# Fitting a nanobody to a HicB-like antitoxin

The target is a protein containing a HicB-like antitoxin domain, and the sequence here may cover only that domain. Its binding site combines β-strands with a neighbouring helical surface.

Target sequence: MRFTAVITKEGKWYIAHCVELGVVSQGRTIEEAQANLKEAVELYIESFGREDLPESSCEVILYPFEVAI

Starting nanobody (VHH): QVQLQESGGGLVQAGGSLTLSCAVSGLSLRGLGVGWFRQAPGKEREFVAAINARDGSTYYTDSVKGRFTISRDNAKNTVFLQMNSLKPEDTAVYYCAALPGYLEGFYDRESYYNYWGQGTQVTVSS

Folding the sequences together gives this model.
Amino acid sequence: MRFTAVITKEGKWYIAHCVELGVVSQGRTIEEAQANLKEAVELYIESFGREDLPESSCEVILYPFEVAI
Amino acid sequence: QVQLQESGGGLVQAGGSLTLSCAVSGLSLRGLGVGWFRQAPGKEREFVAAINARDGSTYYTDSVKGRFTISRDNAKNTVFLQMNSLKPEDTAVYYCAALPGYLEGFYDRESYYNYWGQGTQVTVSS
Repeated sequence: MRFTAVITKEGKWYIAHCVELGVVSQGRTIEEAQANLKEAVELYIESFGREDLPESSCEVILYPFEVAI
Repeated sequence: QVQLQESGGGLVQAGGSLTLSCAVSGLSLRGLGVGWFRQAPGKEREFVAAINARDGSTYYTDSVKGRFTISRDNAKNTVFLQMNSLKPEDTAVYYCAALPGYLEGFYDRESYYNYWGQGTQVTVSS
């Protein structure tokens, strides 16, 4: 099953967000944040009962846009 | 459906104690960070305490350190906030919130919490 991580840098931390599930994790490197996010997503999916798994219906589109300021 | 239900609020005299409970249904507490937030009338909601999903580390805002204790019971799928030495300034609606994942430095950011309870009123009389 495939998921999408969006990673932002906040101070010295990289914060990884799983867009489809709303799971969050962090690391001191991009690689650490991604690995920690993977672990957190696996636990989150496991934490549902078999019959209570969230439906997978999300298509993720990352669309940069500009505004005049 | 994932639901968080707070209980244990009420009226208490200053110096007294209350225990708040946050029962989680539809999702196992494993892998969830849980936090308590509170909102006094006319104020912004503020962080009180959190317990980390990874290692069970606890975090407290300065004004409650030494008085409040957050804990979890995975078998009951419930998080507790033990509130001792209560002050009138602790009067607020207390909200339980949960985030899937692991945070160390950002446990006080409301935007990271996916699930929220309805709140329970705590009133501390002088």

All structures and binding effects here are computed predictions, not measurements. Numbering is sequential along each chain rather than by an antibody scheme, and residues belong to the binder unless marked as the target's.

At the start, the binder's CDR3 loop pairs its backbone with target Val24 and reaches across target Glu10, Trp13, Ile15 and His17. On the helical side, CDR1 meets target Tyr44, Ser47 and Phe48, while CDR2 meets target Asn36 and Glu39. Each variant is built on and compared with the baseline, the best design so far.

## Leu27Ile and Tyr112Phe

Problem: Do Leu27Ile and Tyr112Phe cost us any binding?

Solution: No, predicted binding improves, and both enter the baseline. In CDR1, Ile27 rests against target Tyr44, Ser47 and Phe48, as leucine does. In CDR3, Phe112 gives up a hydrogen bond to target Glu10 and contact with target Val24, but keeps target His17 and gains target Ile15. A ring without a hydroxyl may suit that nonpolar neighbour, though either mutation could supply the gain.

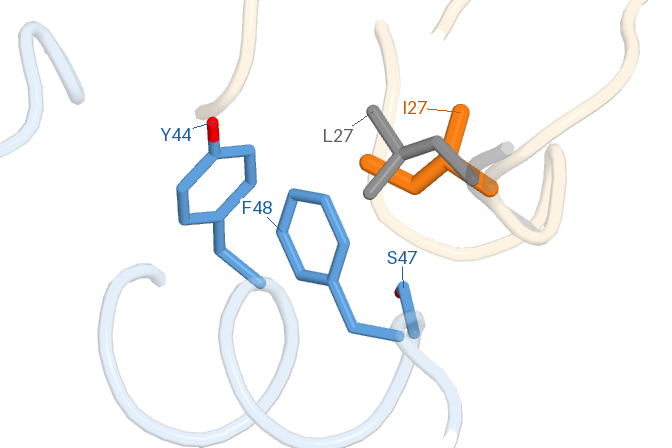
Leu27Ile beside target Tyr44, Ser47 and Phe48, with the old side chain gray, the new one orange and target residues blue. Each close-up shows one of several predicted models, with close polar atoms joined by dashes; only those that persist from model to model count as bonds in the text.

## Tyr102Trp and Glu104Phe

Problem: Do Tyr102Trp and Glu104Phe leave the nanobody binding the target better or worse than the baseline?

Solution: Better, by prediction, so both CDR3 mutations carry forward. Trp102 keeps the backbone pairing with target Val24 and loses that with target Gln26, while adding a hydrogen bond to target Ser25 and contact with target Asn36. Phe104 retains its backbone bond to target Gln26 and now lies against that residue and target Trp13. The larger aromatic surfaces plausibly cover more of the site.

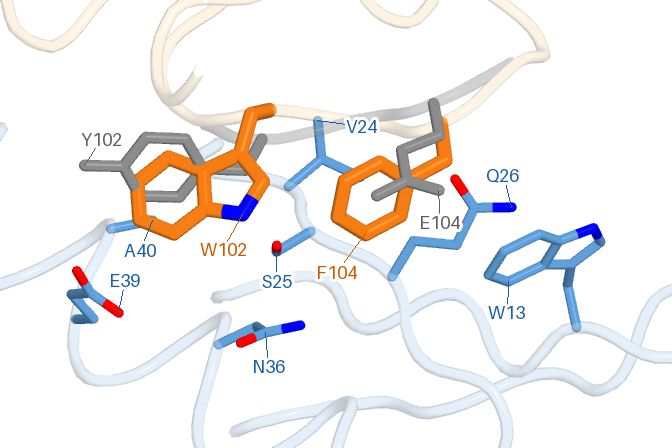
Tyr102Trp and Glu104Phe among target Trp13, Val24, Ser25, Gln26 and Asn36.

## Gly31Tyr and Arg109Ser

Problem: What is the call on Gly31Tyr with Arg109Ser: keep, cut or indifferent?

Solution: Cut; predicted binding is far worse. In the baseline, Gly31 of CDR1 grazes target Leu43 and Ser47, and Arg109 of CDR3 forms a salt bridge with target Glu10. The variant cannot be placed reliably, so crowding by tyrosine and loss of the charge pair are only possible explanations.

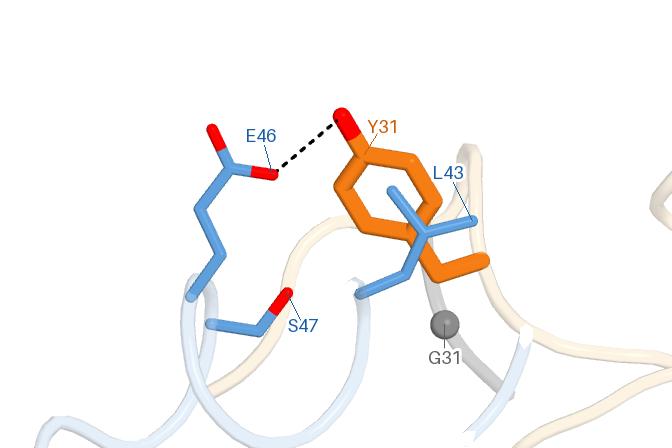
Gly31Tyr near target Leu43, Glu46 and Ser47.

## Phe112Leu and Asn114Tyr

Problem: Is there a binding cost to Phe112Leu with Asn114Tyr?

Solution: Yes, a large predicted one, so the baseline stands. Phe112 sits against target Ile15 and His17, whereas Leu112 only brushes the histidine. Further along CDR3, Tyr114 loses asparagine's hydrogen bond to the backbone of target Gly22 and finds no lasting partner. Leu99 gains contact with target Val24, apparently too little to replace the flat ring and that bond.

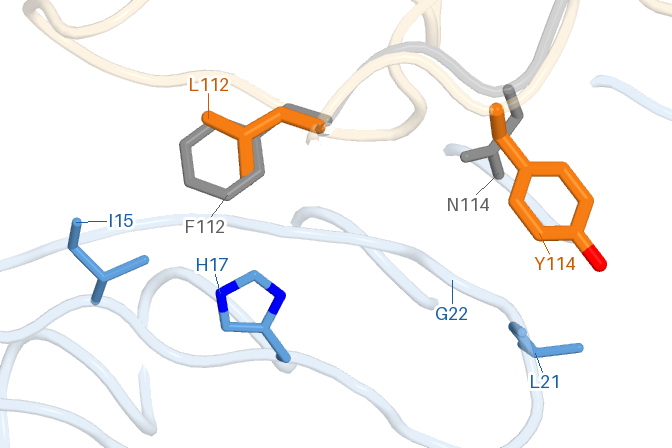
Phe112Leu and Asn114Tyr with target Ile15, His17, Leu21 and Gly22.

## Ile27Gly and Gly31Leu

Problem: Is binding better or worse with Ile27Gly and Gly31Leu?

Solution: Far worse in the prediction, and neither stays. No trustworthy arrangement of the complex emerges. Glycine removes the side chain that meets target Tyr44, Ser47 and Phe48, while leucine may be too bulky where Gly31 skims target Leu43 and Ser47.

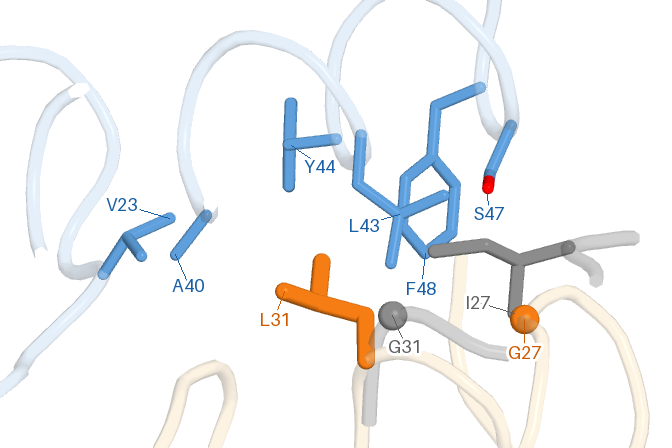
Ile27Gly and Gly31Leu facing target Leu43, Tyr44, Ser47 and Phe48.

## Ile27Lys and Tyr115Gln

Problem: Should we keep Ile27Lys and Tyr115Gln, cut them, or be indifferent?

Solution: Cut them; modelled binding worsens. Lys27 reaches the same target residues as isoleucine, but brings a charge to a largely aromatic patch. In CDR3, Gln115 loses tyrosine's hydrogen bond to target Tyr44. The bonds from Ser28 to target Ser47 and from Asn114 to target Gly22 also go, and these losses seem to outweigh a new salt bridge from Arg30 to target Glu46.

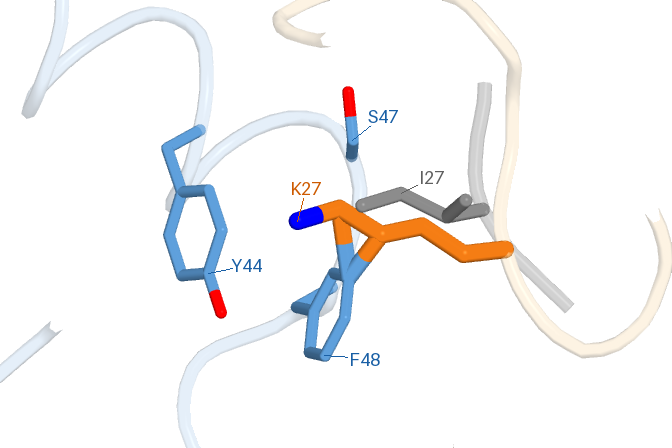
Ile27Lys against target Tyr44, Ser47 and Phe48.

## Ile27Asn and Arg30Asn

Problem: Do we lose any binding with Ile27Asn and Arg30Asn?

Solution: Yes, predicted binding falls sharply, and both CDR1 mutations are dropped. Asn27 hydrogen-bonds to target Ser47 and still meets target Phe48, but leaves target Tyr44. Asn30 touches target Leu43 as arginine does. Ser28 loses its backbone bond to target Ser47, and framework Val2 leaves target Phe48. A polar amide may be a poor substitute for hydrocarbon on this patch.

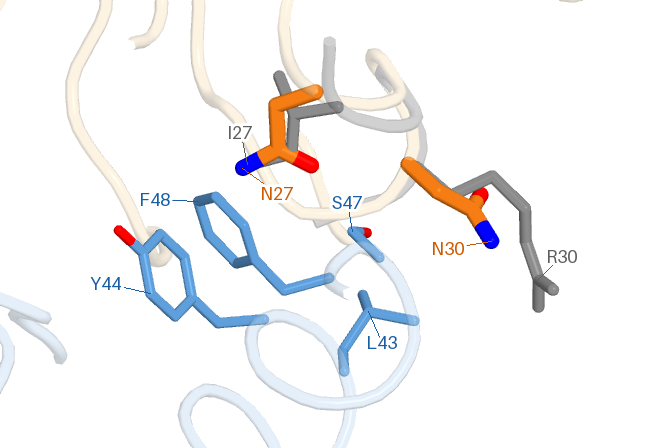
Ile27Asn and Arg30Asn beside target Leu43, Tyr44, Ser47 and Phe48.

## Gly31Ala and Pro100Lys

Problem: With Gly31Ala and Pro100Lys, does the nanobody bind the target better or worse than the baseline does?

Solution: Better, as computed, and both join the baseline. Ala31 turns glycine's glancing contact into packing against target Leu43 and Tyr44, suggesting room for a methyl group. In CDR3, Lys100 preserves proline's contacts with target Val23, Val24 and Tyr44. Its longer reach adds contact with target Gly22 and hydrogen bonds to target Tyr44 and the backbone of target Leu21. Together these gains appear to outweigh Trp102 leaving target Asn36 and Asn114 losing its bond to target Gly22.

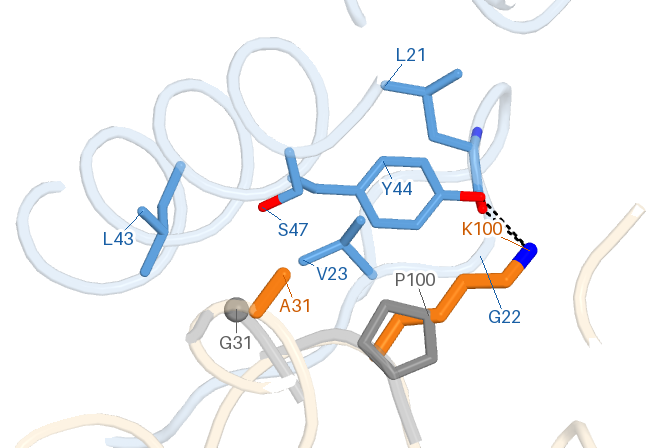
Gly31Ala and Pro100Lys with target Leu21, Gly22, Val23, Leu43 and Tyr44.

## Phe106Leu and Phe112Tyr

Problem: Keep, cut or indifferent: which fits Phe106Leu with Phe112Tyr?

Solution: Cut; expected binding declines. In CDR3, Leu106 keeps target Trp13 and meets target Glu10, but loses the ring's contacts with target Ile15 and Gln26. Tyr112 regains its hydrogen bond to target Glu10 while leaving target Val24, and CDR1 loses contacts with target Leu43 and Ser47. The restored bond probably cannot repay the lost packing.

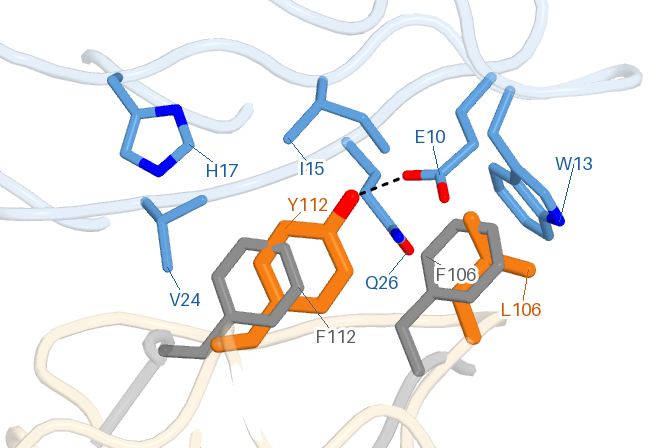
Phe106Leu and Phe112Tyr over target Glu10, Trp13, Ile15, His17, Val24 and Gln26.

## Gly26Arg and Phe106Leu

Problem: Does pairing Gly26Arg with Phe106Leu cost any binding?

Solution: Yes, predicted binding drops, so the baseline stays. In CDR1, Arg26 only skims target Phe48, just as glycine does. Leu106 again holds target Trp13 without target Ile15 or Gln26, and Ser28 loses its backbone bond to target Ser47. Leucine may be too small to span these strands.

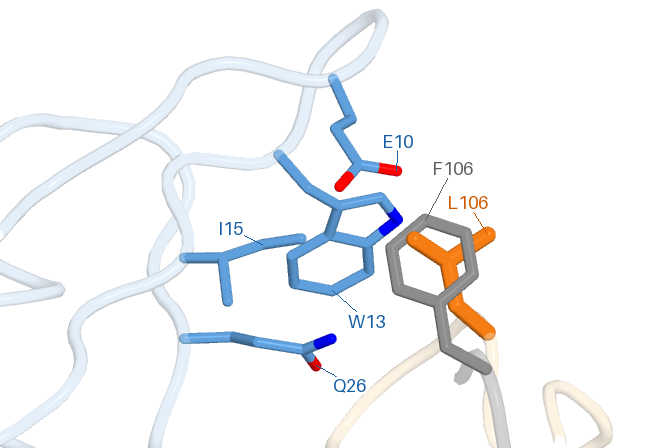
Phe106Leu near target Glu10, Trp13, Ile15 and Gln26.

## Ile27Val and Leu99Tyr

Problem: Does binding come out better or worse with Ile27Val and Leu99Tyr?

Solution: Worse, by prediction, and neither is retained. The shorter Val27 keeps target Tyr44 but loses target Ser47 and Phe48. In CDR3, Tyr99 settles against target Val24, which leucine hardly reaches, yet Trp102 and Leu103 lose interactions with target Ser25. Either reduced cover of the helix or a disturbed CDR3 could be responsible.

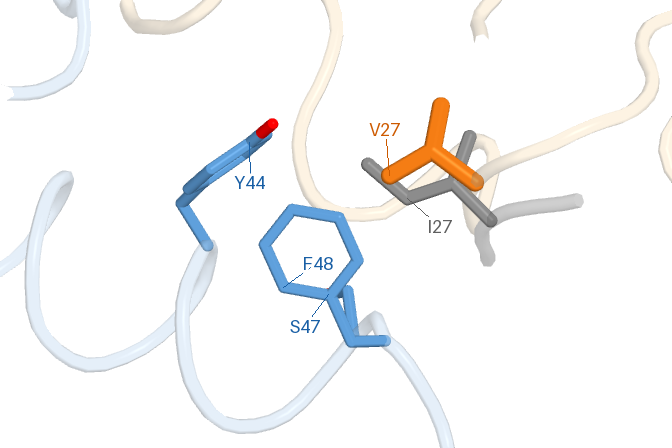
Ile27Val beside target Tyr44, Ser47 and Phe48.

## Arg54Ser and Gly101Pro

Problem: Are Arg54Ser and Gly101Pro a keep, a cut or a toss-up?

Solution: A cut; computed binding is much worse. The variant's position on the target is uncertain. Serine cannot reproduce the salt bridge between Arg54 of CDR2 and target Glu39. In CDR3, Gly101 lightly touches target Val23, Val24 and Ala40, and a rigid proline there might distort the backbone pairing on either side.

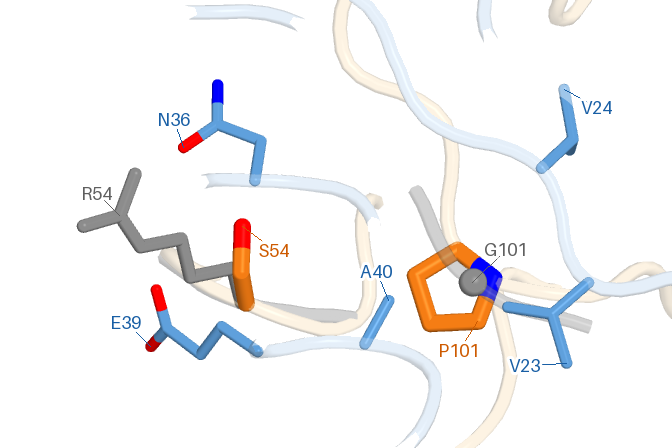
Arg54Ser and Gly101Pro laid onto the baseline's pose, with target Val23, Val24, Asn36, Glu39 and Ala40.

## Arg54Lys and Asn114Pro

Problem: Is any binding given up with Arg54Lys and Asn114Pro?

Solution: Yes, modelled binding weakens, and both are set aside. Lys54 keeps the salt bridge to target Glu39 but lacks arginine's packing against it. Pro114 loses an already faint contact with target Gly22, and CDR1 loses contacts with target Leu43 and Ser47. Arginine's shape may matter beyond its charge, or proline may strain CDR3.

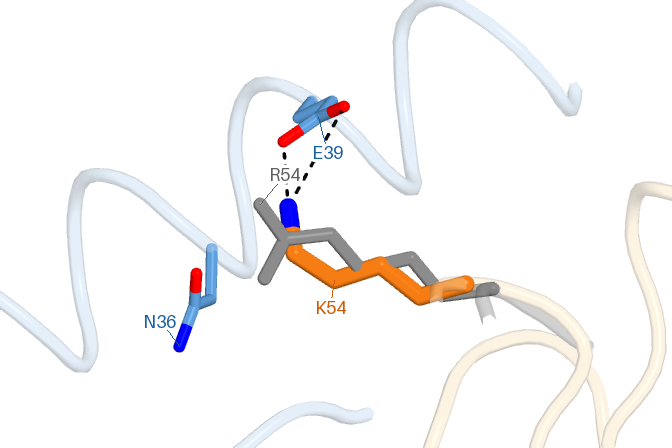
Arg54Lys next to target Asn36 and Glu39.

## Ser28Asn and Leu103Asp

Problem: Do Ser28Asn and Leu103Asp give a better or a worse binder than the baseline?

Solution: A far worse one, the prediction says, so neither carries forward. In the baseline, Ser28 of CDR1 pairs its backbone with target Ser47, and Leu103 of CDR3 lies along target Val24, Ser25 and Gln26. Burying a charged aspartate there is probably costly, but the variant yields no dependable structure to show it.

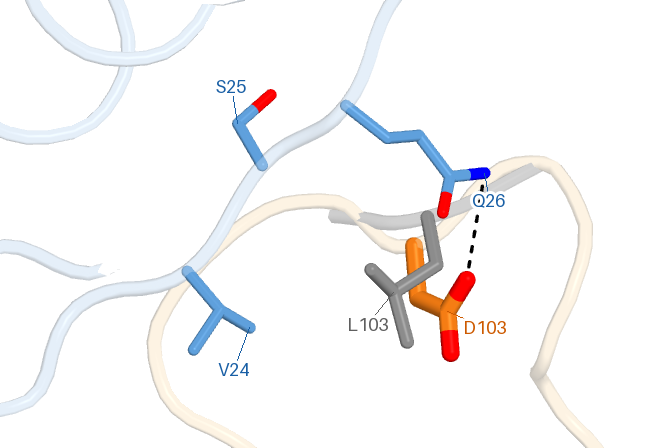
Leu103Asp along target Val24, Ser25 and Gln26.

## Leu103Pro and Tyr115Met

Problem: What is the verdict on Leu103Pro with Tyr115Met: keep, cut or indifferent?

Solution: Cut; predicted binding suffers badly. The new contacts are too uncertain to read. Proline could disrupt the loop where Leu103 follows target Val24 to Gln26. Tyr115 only grazes target Tyr44 in this baseline, although its replacement may contribute too.

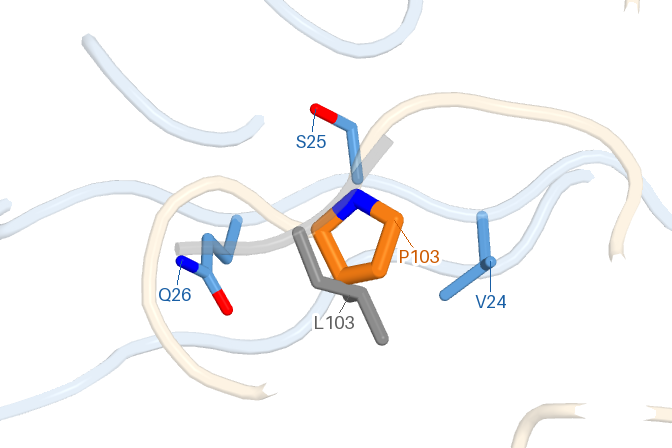
Leu103Pro beside target Val24, Ser25 and Gln26.

## Gly105Pro and Arg109Lys

Problem: Do Gly105Pro and Arg109Lys carry a binding cost?

Solution: Yes, a steep predicted one, and both CDR3 mutations are discarded. Pro105 rests on target Trp13, whereas glycine merely brushes target Gln26. Lys109, though still positive, loses the salt bridge to target Glu10. Hydrogen bonds from Lys100 to target Tyr44 and from the Trp102 backbone to target Ser25 also disappear, suggesting a shifted loop.

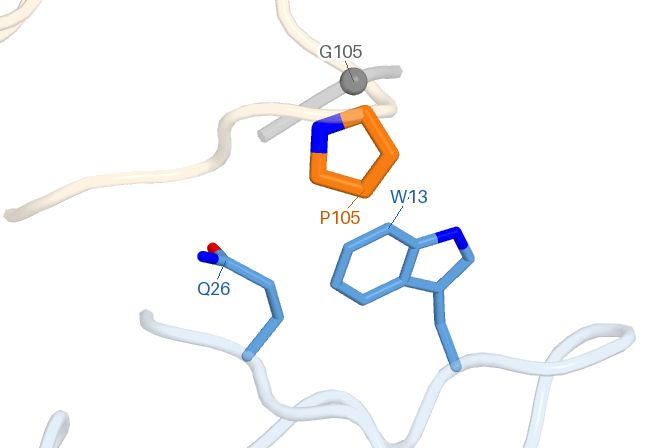
Gly105Pro near target Trp13 and Gln26.

## Arg54His and Phe106Leu

Problem: With Arg54His and Phe106Leu, is binding better or worse than the baseline's?

Solution: Worse, as modelled, so the baseline holds. His54, shorter and usually neutral, scarcely reaches target Glu39 and forms no salt bridge. Leu106 trades target Ile15 and Gln26 for target Glu10. Either loss could explain the decline.

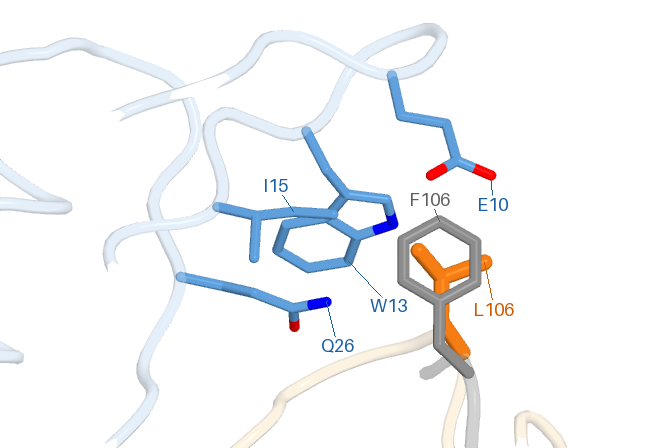
Phe106Leu with target Glu10, Trp13, Ile15 and Gln26.

## What this target wants from a binder

The best design carries Leu27Ile, Gly31Ala, Pro100Lys, Tyr102Trp, Glu104Phe and Tyr112Phe. Its predicted binding is far better than the starting design's, with moderate confidence in the modelled interface.

Final sequence: QVQLQESGGGLVQAGGSLTLSCAVSGISLRALGVGWFRQAPGKEREFVAAINARDGSTYYTDSVKGRFTISRDNAKNTVFLQMNSLKPEDTAVYYCAALKGWLFGFYDRESFYNYWGQGTQVTVSS

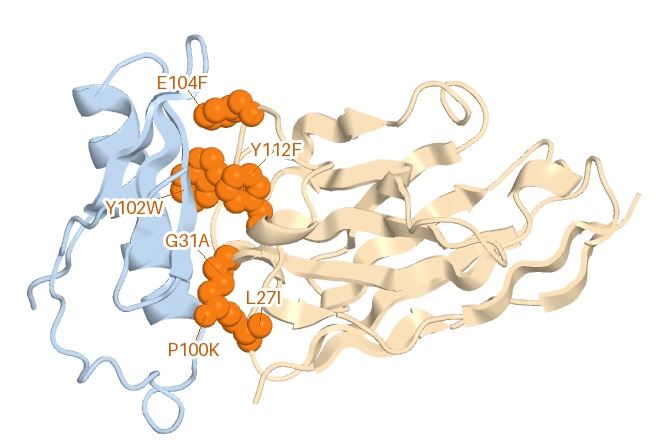
The final complex, with the target pale blue, the binder pale orange and side chains that differ from the start as orange spheres.

Because the mutations come in pairs, preferences at single positions are inferences. Along the strands, the predictions favor a CDR3 whose backbone pairs with target Val24 at positions 100 and 102. Lys100 adds hydrogen bonds, while large hydrophobic side chains cover the surface: Trp102 towards the helix, Leu103 along the strand, Phe104 and Phe106 at target Trp13, and Phe112 at target Ile15 and His17.

On the helix, they favor nonpolar Ile27, a backbone bond from Ser28 and a small alanine at 31. They also favor arginines at 54 and 109, paired with target Glu39 and Glu10 respectively.

The predictions argue against shorter or polar residues at 27, bulk at 31, aspartate at 103, leucine in place of the rings at 106 and 112, and proline at 101, 103, 105 or 114.